Substitutions in a minibinder against a WXG100 family protein

The target was a WXG100 family type VII secretion target from Streptosporangiales.

Target sequence: MDDQLVPNPRHARLKNLLAEAEDRAHEVRTAYRDALTAMRSQTVWTGPTAEKWADELEEQHRRLVRLAQRVVDAIEVELHRHPAMVTRSEADAARRELAGRI

Starting binder sequence: DEEIEEFFRFMERLIERMEKPEGSEEDLEEIIKDLEFIADLLKKLAGIKSEKRKKETLSEIIEAWEKVLAERS

Computed backbone of the complex, before any changes:
Amino acid sequence: MDDQLVPNPRHARLKNLLAEAEDRAHEVRTAYRDALTAMRSQTVWTGPTAEKWADELEEQHRRLVRLAQRVVDAIEVELHRHPAMVTRSEADAARRELAGRI
Amino acid sequence: DEEIEEFFRFMERLIERMEKPEGSEEDLEEIIKDLEFIADLLKKLAGIKSEKRKKETLSEIIEAWEKVLAERS
């Protein structure tokens, strides 16, 4: 009653960042799949050189999948450190901190 | 093909930078923007349907890389 909890701006920002990270990871996965398909279709990209480039795309994709997972995991750790609901005083402090980071 | 080799050299440098340990939320935000950039470049690569389009698209990609590099100087 007297000290009602309100949404934590820090937590809300981290939720948005997590959603962005997941969307970008999905976009990268889709883009690599399409590029690999194009390189292996033997139309524009042909011969042993095309196989070399397709292999490099697969390796880059594996590295980026691991990297994207690390980013998601790091954001999830930060989410656990910042409760979804806080006091109004705590929310005001979080807003000031986020503004100072710009 | 010199253009496609340059594409992979740039991608390797970018990915290596992204693989460095994250120290802050700002570092994570930068990686997320880099993932978007990579996805956009790969979409252009996947969209190449002819030998003529290959040279045009790779030239556009190289120009985009040079712009990004200049902004970081």
């Amino acid at each position: 009653m007297d000290d009602q909890l309100v949404p934590n701006p820090r937590h809300a920002r981290l939720k948005n960042l997590l959603a962005e990270a997941e969307d970008r990871a999905h976009e990268v996965r889709t883009a690599y799949r399409d590029a690999l398909t194009a390189m292996r279709s033997q139309t524009v990209w042909t011969g042993p050189t095309a196989e070399k480039w397709a292999d490099e795309l697969e390796e880059q994709h594996r590295r980026l999948v691991r990297l994207a997972q690390r980013v998601v995991d790091a954001i999830e750790v930060e989410l656990h450190r910042h409760p979804a609901m806080v006091t109004r005083s705590e929310a005001d402090a979080a807003r000031r901190e986020l503004a100072g980071r710009i | 093909d010199e253009e496609i080799e340059e594409f992979f050299r740039f991608m390797e440098r970018l990915i290596e930078r992204m693989e460095k340990p994250e120290g802050s939320e700002e570092d994570l935000e930068e990686i997320i923007k880099d993932l978007e950039f990579i996805a956009d470049l790969l979409k252009k690569l996947a969209g190449i349907k002819s030998e003529k389009r290959k040279k045009e698209t790779l030239s556009e990609i190289i120009e985009a890389w040079e712009k990004v590099l200049a902004e970081r100087s």

All structures and binding outcomes described here were computed, and none was tested by experiment.

The first trial introduced Phe8Glu + Ile38Met into the starting binder, the initial baseline, and predicted affinity fell sharply. Phe8, in the first helix, had rested against the target's Trp53, Glu56, Leu57 and Gln60. Glutamate hydrogen-bonded to Gln60, but plausibly suffered from bringing a negative charge close to Glu56 and into a partly hydrophobic site. Met38, in the second helix, kept the contact with target Leu64.

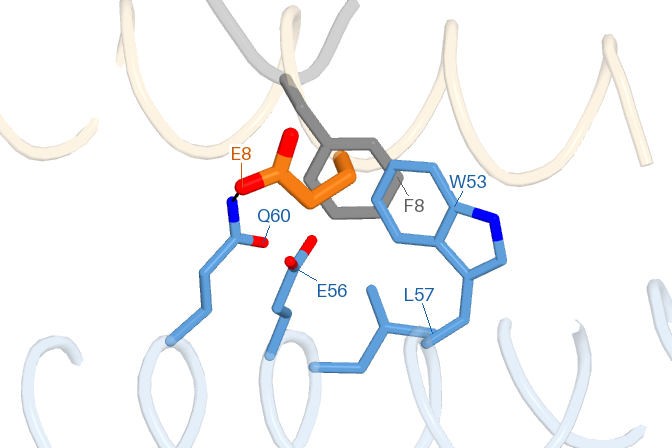
Phe8Glu beside target Trp53, Glu56, Leu57 and Gln60, with the old side chain in gray, the new one in orange and the target's residues in blue. Dashes in these pictures mark polar contacts in a single prediction; the text counts only contacts that most of the models share.

With Glu12Ser + Glu26Trp, modelled binding was on par with the baseline. In the first helix, serine exchanged a salt bridge to target Arg63 for a hydrogen bond. In the second, Glu26 had only grazed target Arg101, and tryptophan found no lasting partner. Neither glutamate appeared essential.

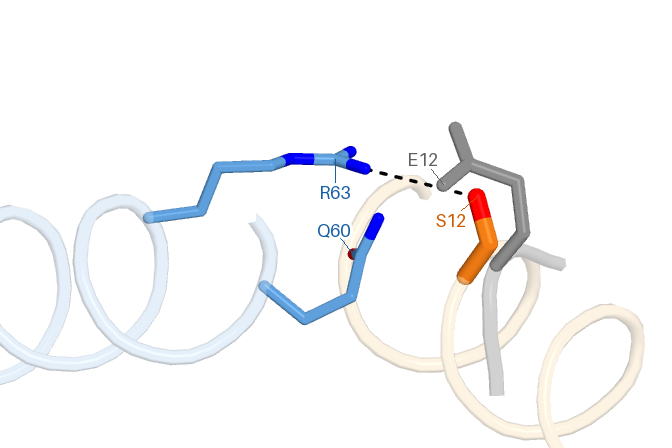
Glu12Ser with target Gln60 and Arg63.

Glu12Lys yielded a binder predicted to grip the target more firmly, and it became the baseline. The charge reversal replaced the salt bridge to target Arg63 with one to Glu56, and the lysine also lay against Gln60. Since serine had also given up the original bridge without evident gain, the benefit probably came from these new contacts.

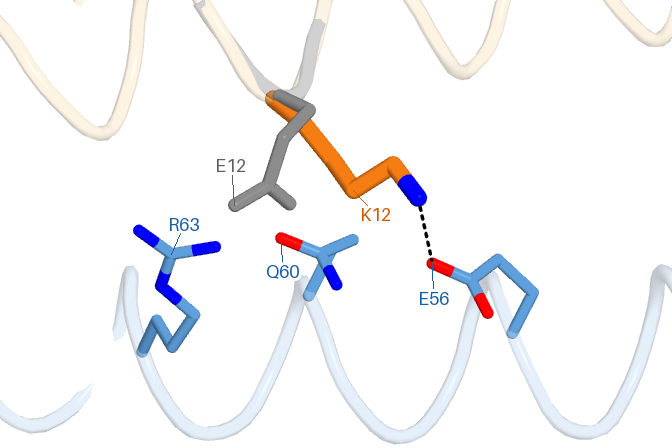
Glu12Lys with target Glu56, Gln60 and Arg63.

Glu19Met + Arg72Ile looked like a large step backward in the predictions. Glu19, in the first helix, had formed a salt bridge with target Arg63 and touched Leu67, whereas methionine only brushed these residues and Arg70. Position 72, in the third helix, stayed clear of the target. The lost charge pair was the most visible explanation, although an effect of Ile72 on the binder's fold could not be excluded.

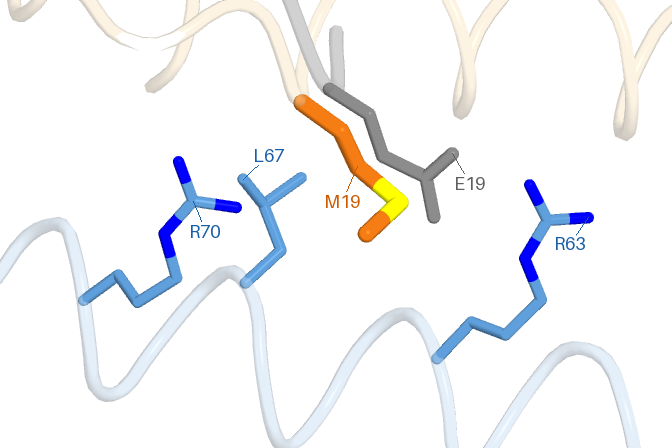
Glu19Met with target Arg63, Leu67 and Arg70.

For Ser73Gln, the prediction was essentially no effect on binding, and the baseline was retained. Neither side chain engaged the target from this position at the binder's C-terminus.

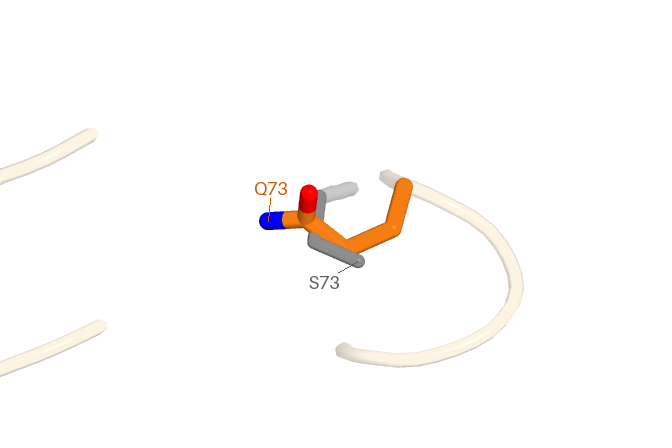
Ser73Gln, with no target residue near enough to be drawn.

The Glu19Leu + Ser50Asp mutant was expected to bind less avidly than the baseline. Leucine preserved the contact with target Leu67 but could not pair with Arg63, suggesting that hydrophobic contact was a poor replacement for the charge. Position 50, in the loop before the third helix, remained at the fringe of target Val44.

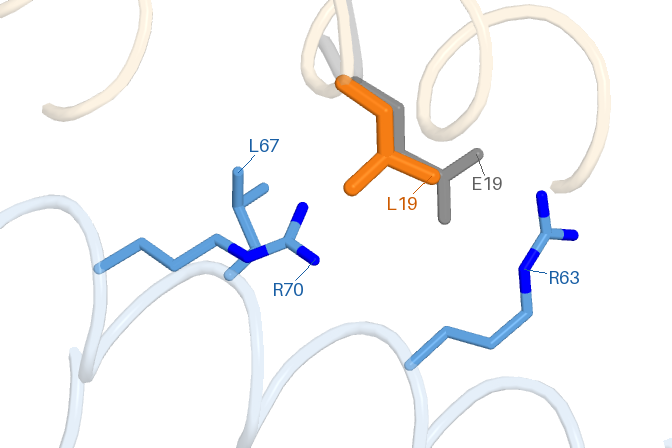
Glu19Leu with target Arg63, Leu67 and Arg70.

The variant Glu26Gln + Lys43Tyr matched the baseline in predicted affinity and was not adopted. Gln26 approached target Arg101 as loosely as the glutamate had. Tyr43, in the second helix, settled against target Thr30 and Ala31, where lysine had only skimmed Ala31, but the added contact brought no evident benefit.

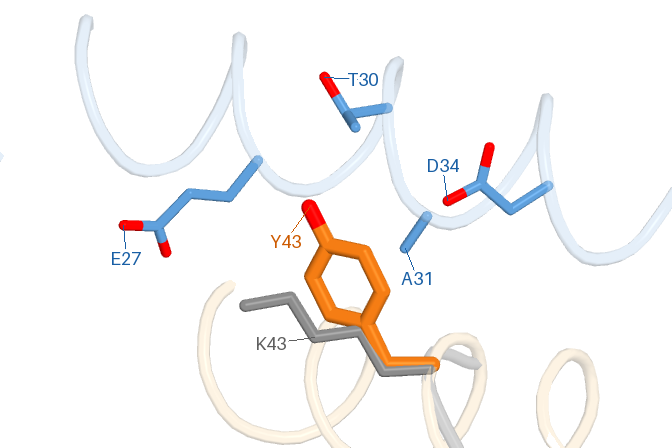
Lys43Tyr with target Glu27, Thr30, Ala31 and Asp34.

With Leu42Asn, modelled binding was much looser than that of the baseline. Leu42, in the second helix, had nestled against target Ala31 and Tyr32, and asparagine kept only Ala31. Binder Glu19 also lost contact with target Leu67. An amide is costly to bury without hydrogen-bond partners, so this site appeared to need a hydrophobic side chain.

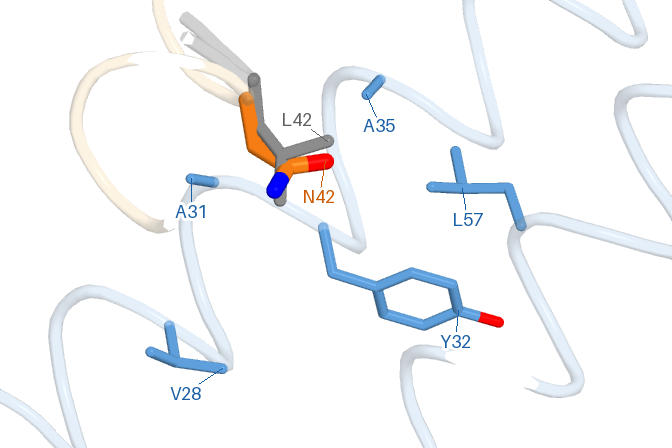
Leu42Asn with target Val28, Ala31, Tyr32, Ala35 and Leu57.

Ile38Phe + Glu51Asp gave a binder predicted to hold the target less firmly. Phe38 still met target Leu64, and position 51, in the third helix, remained only marginally in touch with Val44. These contacts did not explain the decline. The rigid ring may have fitted poorly, but neither substitution was tested alone.

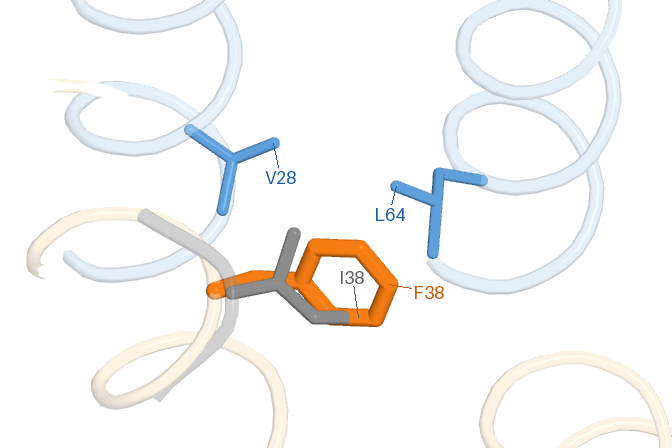
Ile38Phe with target Val28 and Leu64.

Ser50Asp alone looked neutral in the predictions and was not kept. Aspartate, like serine, scarcely reached target Val44. This pointed to Glu19Leu as the cause of the earlier decline, when the two had been combined on the same baseline.

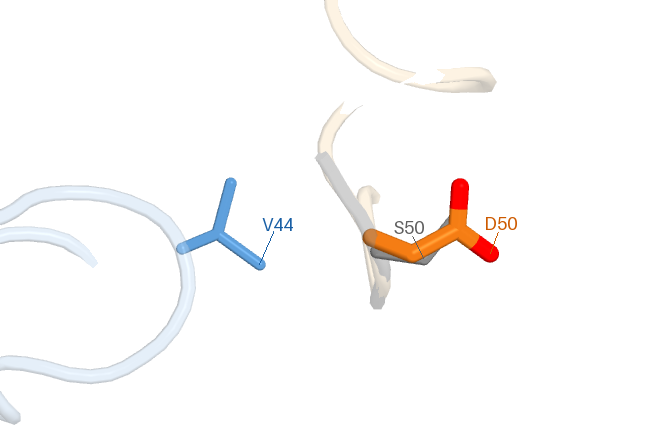
Ser50Asp with target Val44.

For Ile32Val + Trp65Phe, the prediction was enhanced binding, and both substitutions entered the baseline. In the second helix, the smaller valine kept target Leu17, Glu20 and Ala21 while giving up Arg24 and Val71. Phe65, in the third helix, lay away from the target, as the tryptophan had. Elsewhere, binder Glu25, Glu26 and Ile48 gained contact with target Leu14, Arg101 and Val44, respectively, while Glu19 lost Leu67. The binder may have seated itself better, but the gain could not be assigned to either substitution.

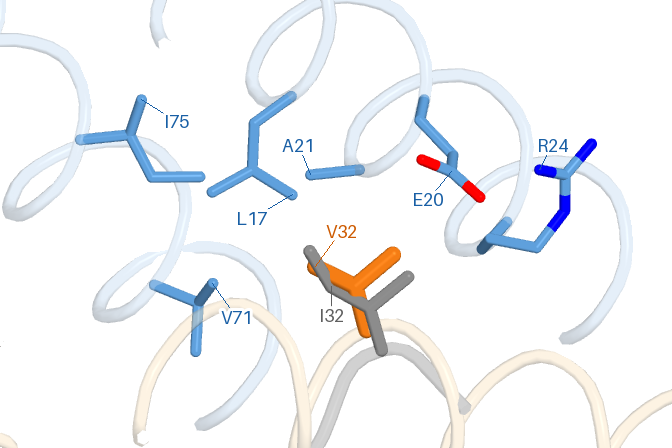
Ile32Val with target Leu17, Glu20, Ala21, Arg24, Val71 and Ile75.

The Ile31Leu + Lys54Phe mutant was expected to bind far less avidly than the baseline. Lys54, in the third helix, had lain along target Val44 and Trp45 and donated a hydrogen bond to the Val44 backbone. Phenylalanine kept the nonpolar contacts but could not form that bond. Leu31, in the second helix, retained target Val71 but lost Leu67, and binder Glu25 lost its salt bridges to Arg13 and Arg101. Either substitution could have been responsible.

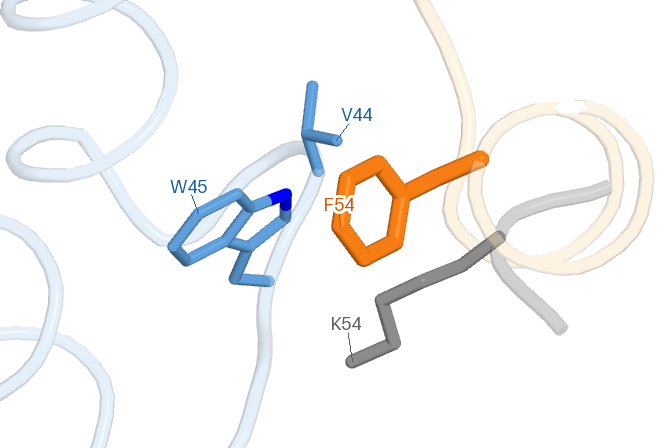
Lys54Phe with target Val44 and Trp45.

The variant Met18Leu + Lys54Phe showed a steep drop in predicted affinity. Leu18, in the first helix, touched target Leu67 as methionine had. The hydrogen bond from position 54 was again missing, and binder Leu45 parted from target Trp45. Two large losses sharing Lys54Phe implicated that substitution, although it was never isolated.

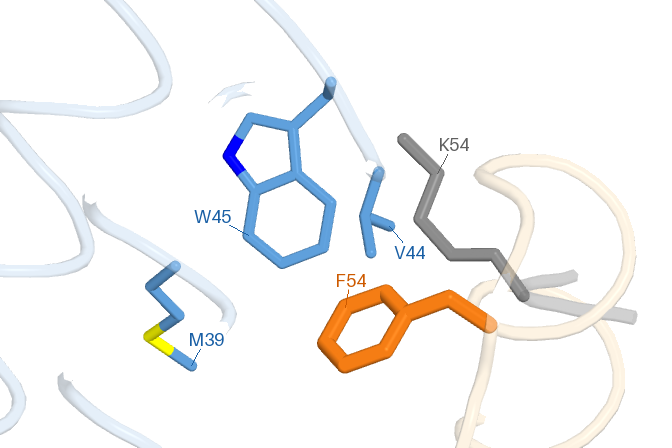
Lys54Phe with target Met39, Val44 and Trp45.

With Asp40Asn + Ser59Lys, modelled binding was level with the baseline, which stood. These positions, in the second and third helices, had no persistent contact with the target before or after, which probably explained the tolerance of altered charge.

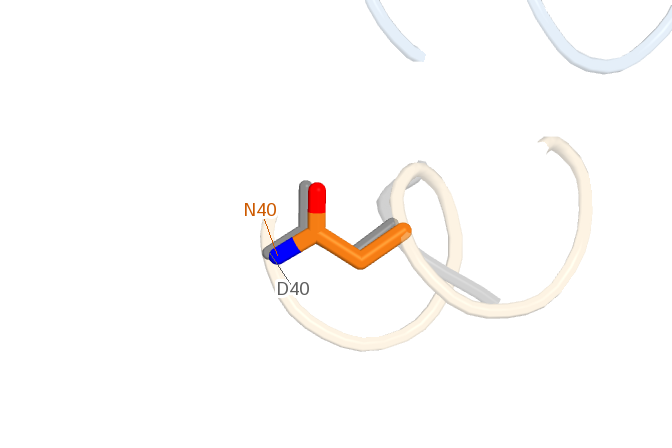
Asp40Asn, with no target residue within drawing range.

Ile38Met alone yielded a binder predicted to grip about as firmly as the baseline, and it was not carried forward. Methionine maintained the contact with target Leu64, and added contacts from the binder's first helix brought no clear gain. Although the baseline had since changed, this tolerance suggested that Phe8Glu had driven the large loss in the first trial.

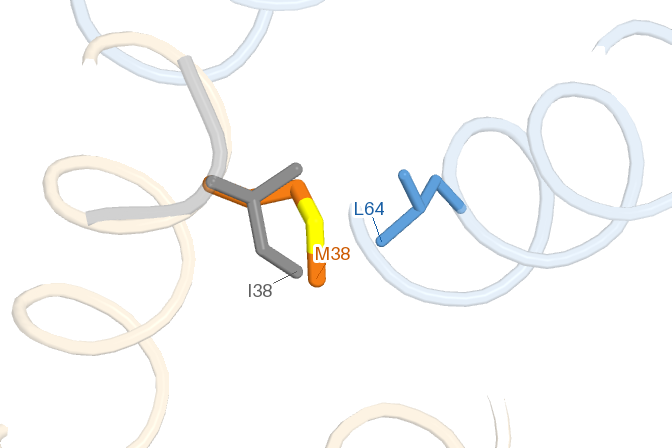
Ile38Met with target Leu64.

Glu19Met alone looked like a step backward in the predictions. It removed both the salt bridge to target Arg63 and a backbone hydrogen bond to Arg70, and a new bridge from binder Glu16 to Arg63 did not make up the difference. Together with the leucine result, this supported a need for glutamate's charge. The larger loss seen with Glu19Met + Arg72Ile could have reflected Ile72 or the different baseline.

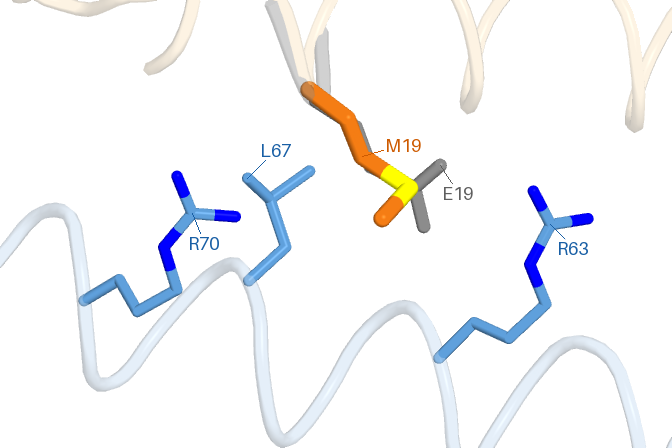
Glu19Met with target Arg63, Leu67 and Arg70.

For Glu36Arg + Ala39His, both in the second helix, the prediction was reduced binding. Arginine turned an unfavorable proximity to target Glu20 into a salt bridge, but placed its own positive charge beside Arg24. Histidine kept target Glu27 and lost the contact that alanine had made with Val28. The new repulsion, crowding at position 39, or both may have been responsible.

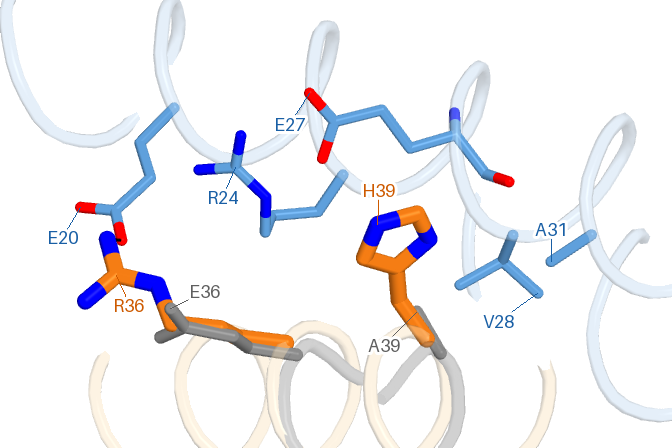
Glu36Arg and Ala39His with target Glu20, Arg24, Glu27, Val28 and Ala31.

The Glu51Ser mutant was expected to bind much as the baseline did, and it was not adopted. Both side chains lay at the edge of target Val44, and the charge appeared dispensable.

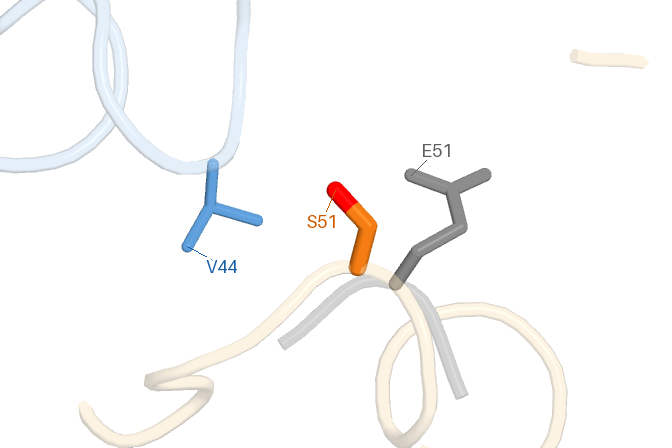
Glu51Ser with target Val44.

The best design therefore carried Glu12Lys + Ile32Val + Trp65Phe. It was predicted to bind far better than the starting binder, and its interface was modelled with confidence.

Final binder sequence: DEEIEEFFRFMKRLIERMEKPEGSEEDLEEIVKDLEFIADLLKKLAGIKSEKRKKETLSEIIEAFEKVLAERS

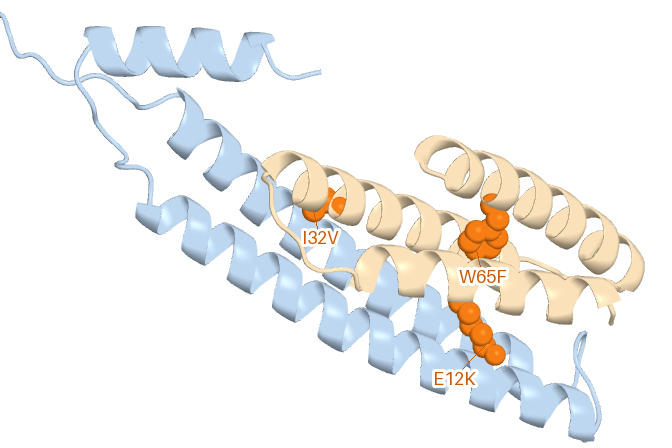
The final complex, with the target in pale blue, the binder in pale orange and the side chains that differ from the start as orange spheres.

Overall, the predictions favored a hydrophobic interface supported by well-placed charges. The binder's Leu42 belonged against target Ala31 and Tyr32, and the evidence less directly supported Phe8 beside Trp53 and Leu57. Position 38 accepted isoleucine or methionine against target Leu64, while valine at 32, facing Leu17 and Ala21, was favored in combination with Phe65. Among the charged binder residues, the predictions favored Lys12 paired with target Glu56, Glu19 paired with Arg63, and probably Lys54 bonded to the Val44 backbone. Binder Glu25 also formed salt bridges with target Arg10, Arg13 and Arg101, but was never varied.

The changes to avoid, on these predictions, were a polar side chain at binder position 42, a hydrophobic one at 19 and, by inference, an acid at 8 or an aromatic ring at 54. Phe38 and the Arg36 and His39 pair also warranted caution, although each was tested only in combination. Binder positions 26, 40, 43, 50, 51, 59 and 73 tolerated at least one replacement but offered no predicted gain.